Side-chain swaps in a minibinder against PhiA

Target, the cell wall protein PhiA from Pleosporaceae: MKFTTAAVVAAAAGLATALPADAKIKDGDVFTIQTIRSGSDLQYNTWKAVQNSLVINAGEQNAACGPEPHNYASFQLNNGTLYLYTANPPQQLFVDRSGMGQGVIQYTTGAQGMARNGERRTFAVNDDGNLVFRDQTGQEIGFQACKPSLDGGYSVWLDIVTNPAGADECLGFTARAIKEENPVKCLYTTNP

Starting binder, 63 residues: QDYFTEAEQRDFIRLQRKHLGLDPNPDDDDDDFEATEDDEQTIKDMQEDPEYYRAIYEELKRR

Predicted starting complex, target first:
Amino acid sequence: MKFTTAAVVAAAAGLATALPADAKIKDGDVFTIQTIRSGSDLQYNTWKAVQNSLVINAGEQNAACGPEPHNYASFQLNNGTLYLYTANPPQQLFVDRSGMGQGVIQYTTGAQGMARNGERRTFAVNDDGNLVFRDQTGQEIGFQACKPSLDGGYSVWLDIVTNPAGADECLGFTARAIKEENPVKCLYTTNP
Amino acid sequence: QDYFTEAEQRDFIRLQRKHLGLDPNPDDDDDDFEATEDDEQTIKDMQEDPEYYRAIYEELKRR
């Protein structure tokens, strides 16, 4: 079995990794996010970060990752803020739940400000090992994958609005966080 | 050699900023606005892991 950046199929980090069952993700751990929705073309696909968005089943990330190709995104949590695992400067996720944002998820780079109604410090990996948005009351909110997006893939949205931004099709899914043993820092593309 | 010259450090930061869609201009020494706090950290990281940063630099130069 060949493990190039076939991040689509066999994106297990390294042949030496055996992910522990039931291991909880803690702040500082680096992880990927695998999409779980049986019977769909989302099943087992790993999240990518492209042009300020999170995507699934898209083509090339074109991230700059050093000596090894890396065609999937790696993440870290710190005190509720979800970071891409990057060299400097940091790249940080936010969610905009306002009427205009409709649950959009994007990342900023360095000192860039987020959208006016953006929220950070709201991400968590729960006791089941799944990435969720956790609101101020502790309610967990999941994600949906919506078409159209890049290269015939899906963009990831918070699951709060049906067909956000006029999407043609959205599918809810479980975002399984998988700890990486040998993560690689990258610089992910933006939308200048 | 794996060590980065001062000129290579500035060139890396310019290319990194271009790749990330950031303000493109720390590379003008005459009107030089000092490296930002992130730039200073990047230069330190380049010294600590020159093999990784050399690979990134070569990748960015090809784009």

The site on PhiA consists mostly of loops: Asn62 to Pro67, Ala87 to Pro90, Gly110 to Gln112, Lys185 to Thr190, and Pro192. Strands contribute Gln91 and Thr109. All structures and binding outcomes here are predictions from modelled interfaces, not measurements. Each mutant is made from and compared with the baseline, the best design so far.

Q: The binder's Tyr53 rests on target Ala87, while Glu59, also in helix 3, touches target Ala64 and hydrogen-bonds to the Cys65 backbone. What does Tyr53Ser + Glu59Ala do?

A: It causes a large predicted loss, with no reliable bound arrangement. Shortening both side chains probably removes support, though neither swap can be blamed alone.

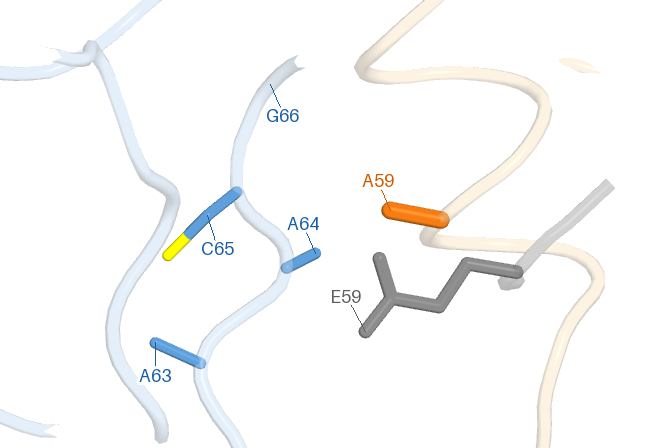
Glu59Ala beside target Ala63 to Gly66, with the old side chain gray, the new one orange and the target blue. Only one of the repeated predictions is pictured each time, with dashes for its possible hydrogen bonds; the text counts only contacts that most of the models share.

Q: Leu22, in a binder loop, lies against target Thr109 and Gln112. How does Leu22Arg fare?

A: It is a far poorer predicted binder. Arg22 only grazes target Pro89 and Thr109. Other contacts rearrange: Asp38 reaches target Gly110 and Ala111, but Leu20 leaves target Leu187 and Glu59 loses its hydrogen bond. A long, charged side chain may suit this uncharged patch badly.

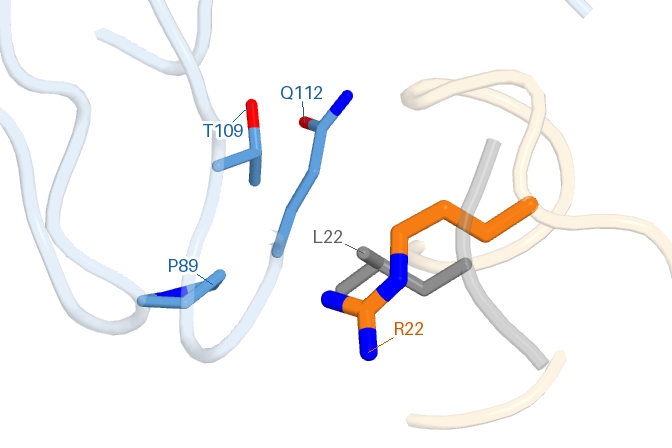
Leu22Arg with target Pro89, Thr109 and Gln112.

Q: In helix 3, Ile56 covers target Ala64, Cys65 and Gly66. What follows from Ile56Leu?

A: A predicted gain, and this mutant becomes the baseline. Leu56 touches target Ala64 and Gly66, while Tyr52 picks up target Pro67 and Arg63 picks up target Ala64. Leucine branches farther from the backbone, which may let the helix settle better against this loop.

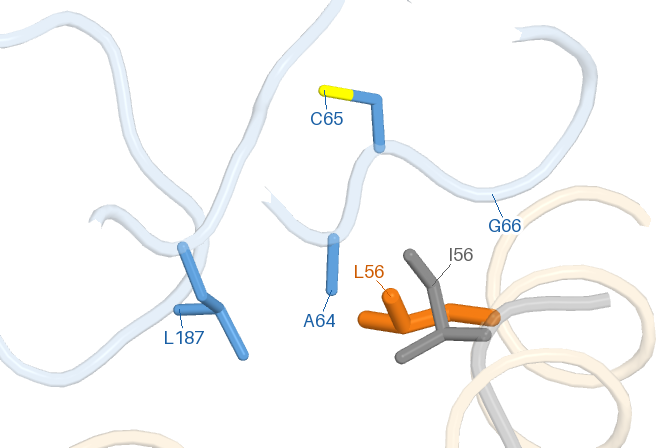
Ile56Leu with target Ala64 to Gly66 and Leu187.

Q: Leu20 in helix 1 contacts target Pro89, Thr109 and Leu187, and its backbone hydrogen-bonds to target Thr190. Leu22 now just brushes target Thr109 and Gln112. What about Leu20Val + Leu22Ile?

A: The pair underperforms in silico. Val20 keeps the same partners and Ile22 meets target Pro89 and Thr109, so the contacts do not explain the loss.

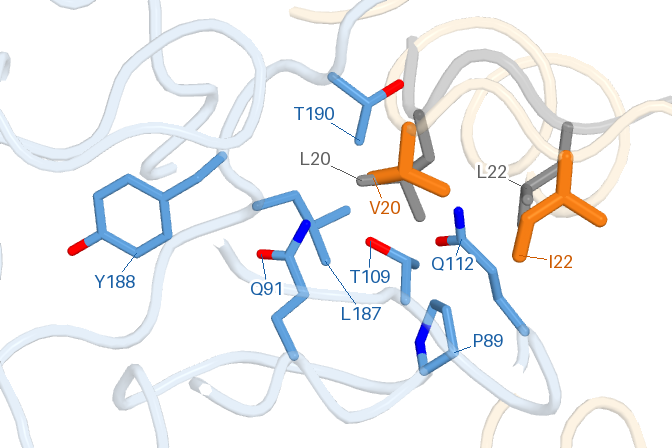
Leu20Val + Leu22Ile near target Pro89, Thr109, Gln112 and Leu187.

Q: Glu59 touches target Ala64 and now hydrogen-bonds to the target backbone at Cys65 and Gly66. How does Glu59Asn compare?

A: Predicted binding is about level, and the baseline keeps Glu59. Asn59 retains target Ala64 and the Cys65 bond but not the Gly66 bond, suggesting that neither that bond nor the negative charge is essential.

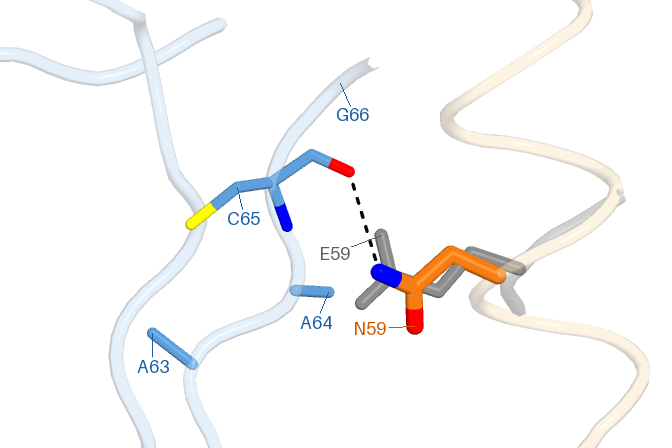
Glu59Asn with target Ala63 to Gly66.

Q: His19 in helix 1 touches target Ala63, Ala64 and Leu187, and Tyr52 in helix 3 touches target Pro67 and Lys185. They hydrogen-bond to the target backbone at Leu187 and Lys185, respectively. What does His19Ile + Tyr52Ala do?

A: The predicted loss is large. Ile19 stays against target Ala64 and Leu187 without the hydrogen bond, Ala52 makes no lasting contact, and Glu59 loses its bonds too. These combined losses probably account for the result.

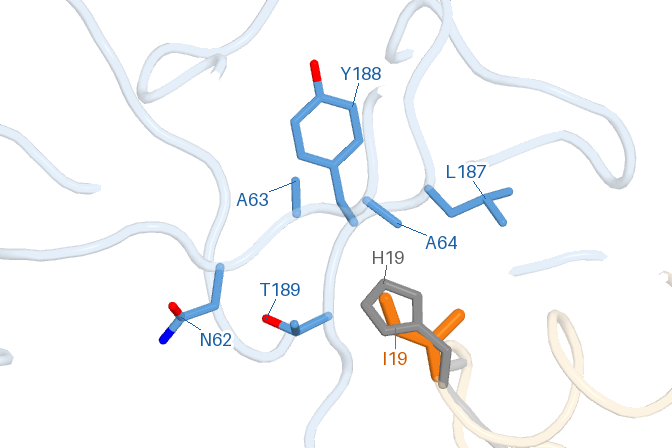
His19Ile with target Asn62 to Ala64 and Leu187 to Thr189.

Q: In helix 2, the backbone of Asp38 hydrogen-bonds to target Asn88. What happens with Asp38Phe?

A: It underperforms badly in silico. The binder shifts, Phe38 lands on target Met100, and Gln41 leaves target Asn88. The new hydrophobic ring may favor a different, poorer placement.

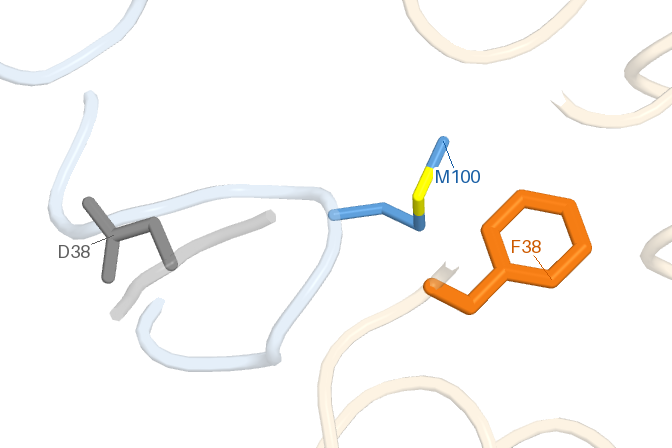
Asp38Phe near target Met100, with the old binder laid onto the new pose.

Q: Tyr52 lies against target Pro67 and Lys185, and Tyr53 against target Ala87. How does Tyr52His + Tyr53Glu fare?

A: This is a much poorer predicted binder. His52 keeps the same contacts, hydrogen bond included, but Glu53 hardly reaches target Ala87. A bond to target Asn88 is gained by Asp45 and lost by Asp38. Reduced aromatic surface or the added charge could be responsible.

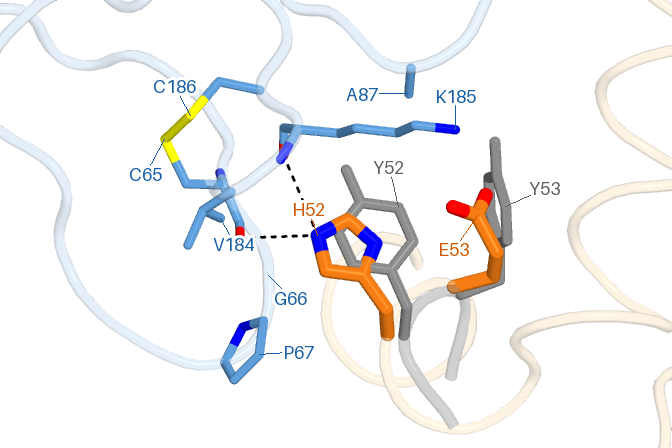
Tyr52His + Tyr53Glu near target Pro67, Ala87 and Lys185.

Q: Ala35, in a binder loop, has no stable target contact, and Asp38 bonds through its backbone to target Asn88. What comes of Ala35Leu + Asp38Phe?

A: The mutant outperforms the baseline in silico and replaces it. Phe38 nestles against target Pro89, Pro90, Gly110 and Ala111, a plausible home because aromatic rings stack well on prolines. Leu35 has no stable target contact either, yet it is the only difference from the mutant with Asp38Phe alone. It may shape the loop so that the ring sits on this patch.

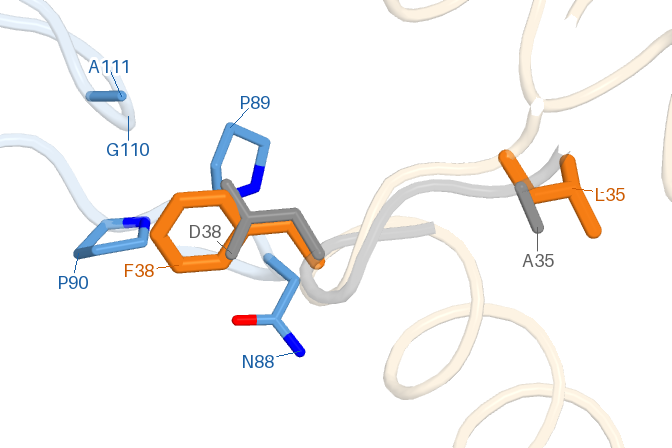
Ala35Leu + Asp38Phe with target Asn88 to Pro90, Gly110 and Ala111.

Q: Gln41 in helix 2 leans on target Asn88, and Leu60 in helix 3 skims target Ala64. What does Gln41Asn + Leu60His do?

A: A large predicted loss results. Both new residues only graze those partners, and Arg63 comes off target Ala64. Shorter reach at 41 or greater polarity at 60 may be the cause.

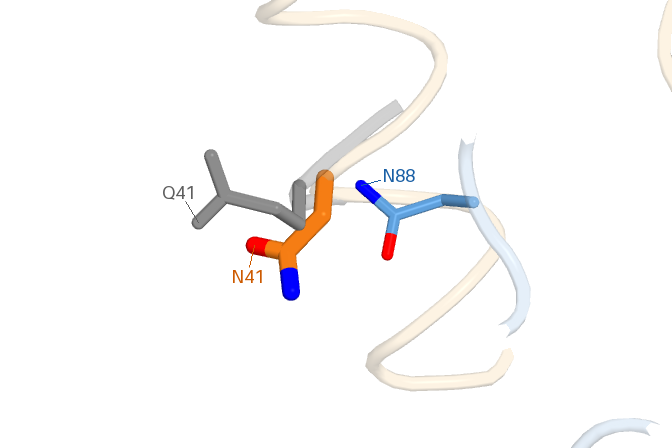
Gln41Asn with target Asn88.

Q: Leu20 sits among target Pro89, Thr109 and Leu187, while Glu59 engages target Ala64 to Gly66. How does Leu20Met + Glu59Tyr compare?

A: It is a poorer predicted binder. Met20 trades target Thr109 for Gln91, and Tyr59 touches target Ala64 and Gly66 without hydrogen bonds. Arg63 also loses target Ala63 and Ala64. A looser hold on that loop may contribute, although the swaps cannot be separated.

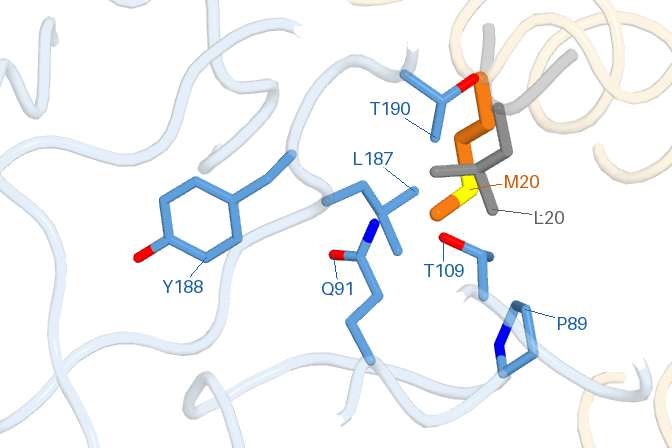
Leu20Met near target Pro89, Gln91, Thr109 and Leu187.

Q: His19 touches target Ala64 and Leu187, bonding to the latter's backbone. The binder's terminal Arg63 touches target Ala64 and bonds to the target backbone at Asn62 and Ala63. What about His19Phe + Arg63Lys?

A: The prediction is essentially unchanged, and the baseline stays. Those hydrogen bonds disappear, but Phe19 spreads across target Ala63, Ala64, Leu187 and Thr189, and Lys63 still meets target Ala64. Broader packing may offset the missing bonds.

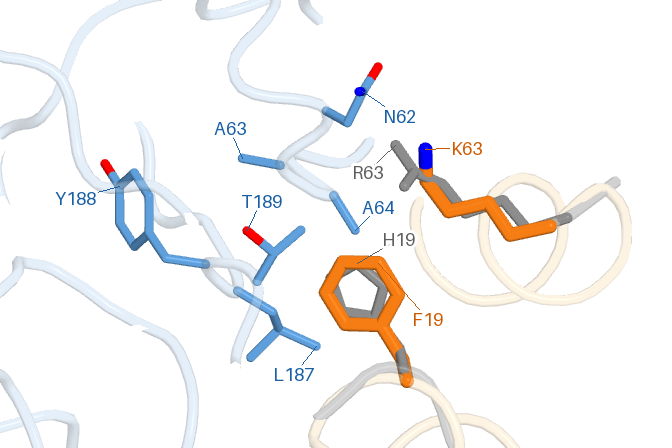
His19Phe + Arg63Lys with target Asn62 to Ala64 and Leu187 to Thr189.

Q: Leu56 rests on target Ala64 and Gly66. What is the effect of Leu56Ala?

A: A predicted loss. Ala56 scarcely reaches target Gly66, and the binder's Ala55 loses that contact. A methyl group seems too small to fill the space.

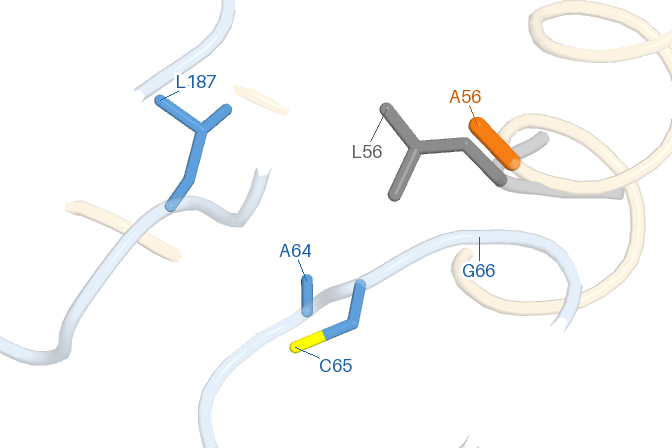
Leu56Ala with target Ala64 to Gly66 and Leu187.

Q: Starting from the same contacts with target Ala64 and Gly66, how does Leu56Tyr fare?

A: It underperforms severely in silico, and the binder cannot be placed with confidence. The bulky ring probably does not fit so close to the target backbone.

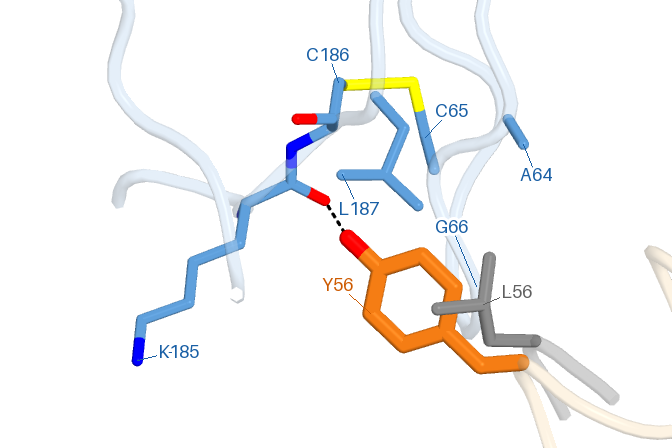
Leu56Tyr with target Ala64 to Gly66 and Lys185 to Leu187.

Q: Leu56 and Glu59 both contact the target's Ala64 to Gly66 stretch. What does Leu56Lys + Glu59Gln do?

A: It gives a far poorer predicted binder with no dependable docking. Since an amide is tolerated at 59 in Glu59Asn, burying lysine's charge is the likelier cause, though this pair does not isolate it.

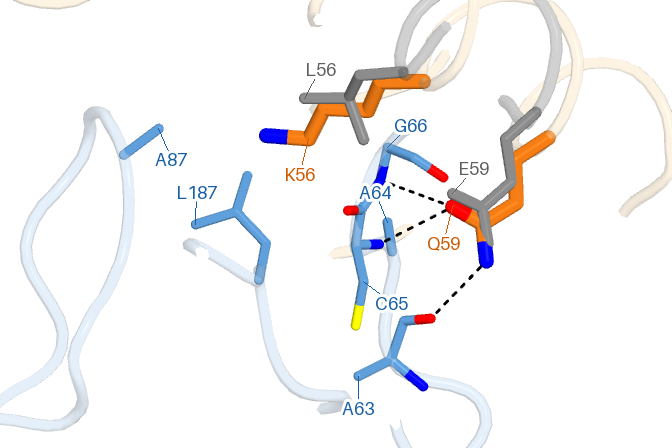
Leu56Lys + Glu59Gln with target Ala63 to Gly66, Ala87 and Leu187.

Q: Phe38 covers target Pro89, Pro90, Gly110 and Ala111, and Asp45, also in helix 2, brushes target Asn88. What follows from Phe38Trp + Asp45Ile?

A: The outcome is a predicted loss. Trp38 keeps those partners except target Ala111, Ile45 remains marginal, and Gln41 loses target Asn88. Either the larger ring or the new nonpolar side chain might unsettle helix 2.

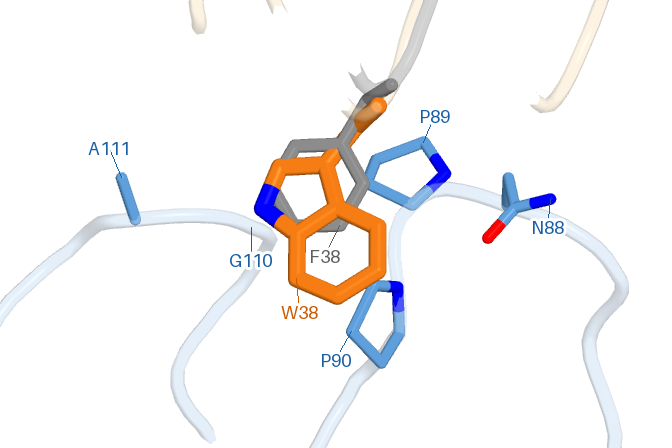
Phe38Trp with target Asn88 to Pro90, Gly110 and Ala111.

The best design, a far better predicted binder than the start, carries Ala35Leu + Asp38Phe + Ile56Leu: QDYFTEAEQRDFIRLQRKHLGLDPNPDDDDDDFELTEFDEQTIKDMQEDPEYYRALYEELKRR

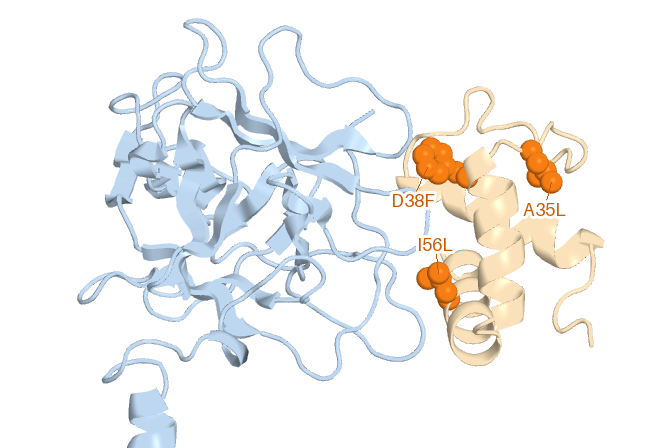
The final complex, with the target pale blue, the binder pale orange and the side chains that differ from the start as orange spheres.

Against PhiA, the predictions favor well-fitted nonpolar side chains on its loops, supported by hydrogen bonds to exposed backbone. Binder position 56 does best with leucine against target Ala64 and Gly66. Position 38 favors phenylalanine on target Pro89 and Pro90, provided Leu35 accompanies it. The binder's Gln16, His19, Leu20, Gln41, Tyr52, Ala55, Glu59 and Arg63 complete the modelled interface. Asparagine is tolerated at 59, as is phenylalanine at 19 together with lysine at 63.

The predictions argue against arginine at 22, a tiny or bulky residue at 56, and Phe38 without Leu35. On the weaker evidence of paired swaps, they also favor keeping charge away from 56 and retaining Leu20, Gln41, Leu60 and the tyrosines at 52 and 53.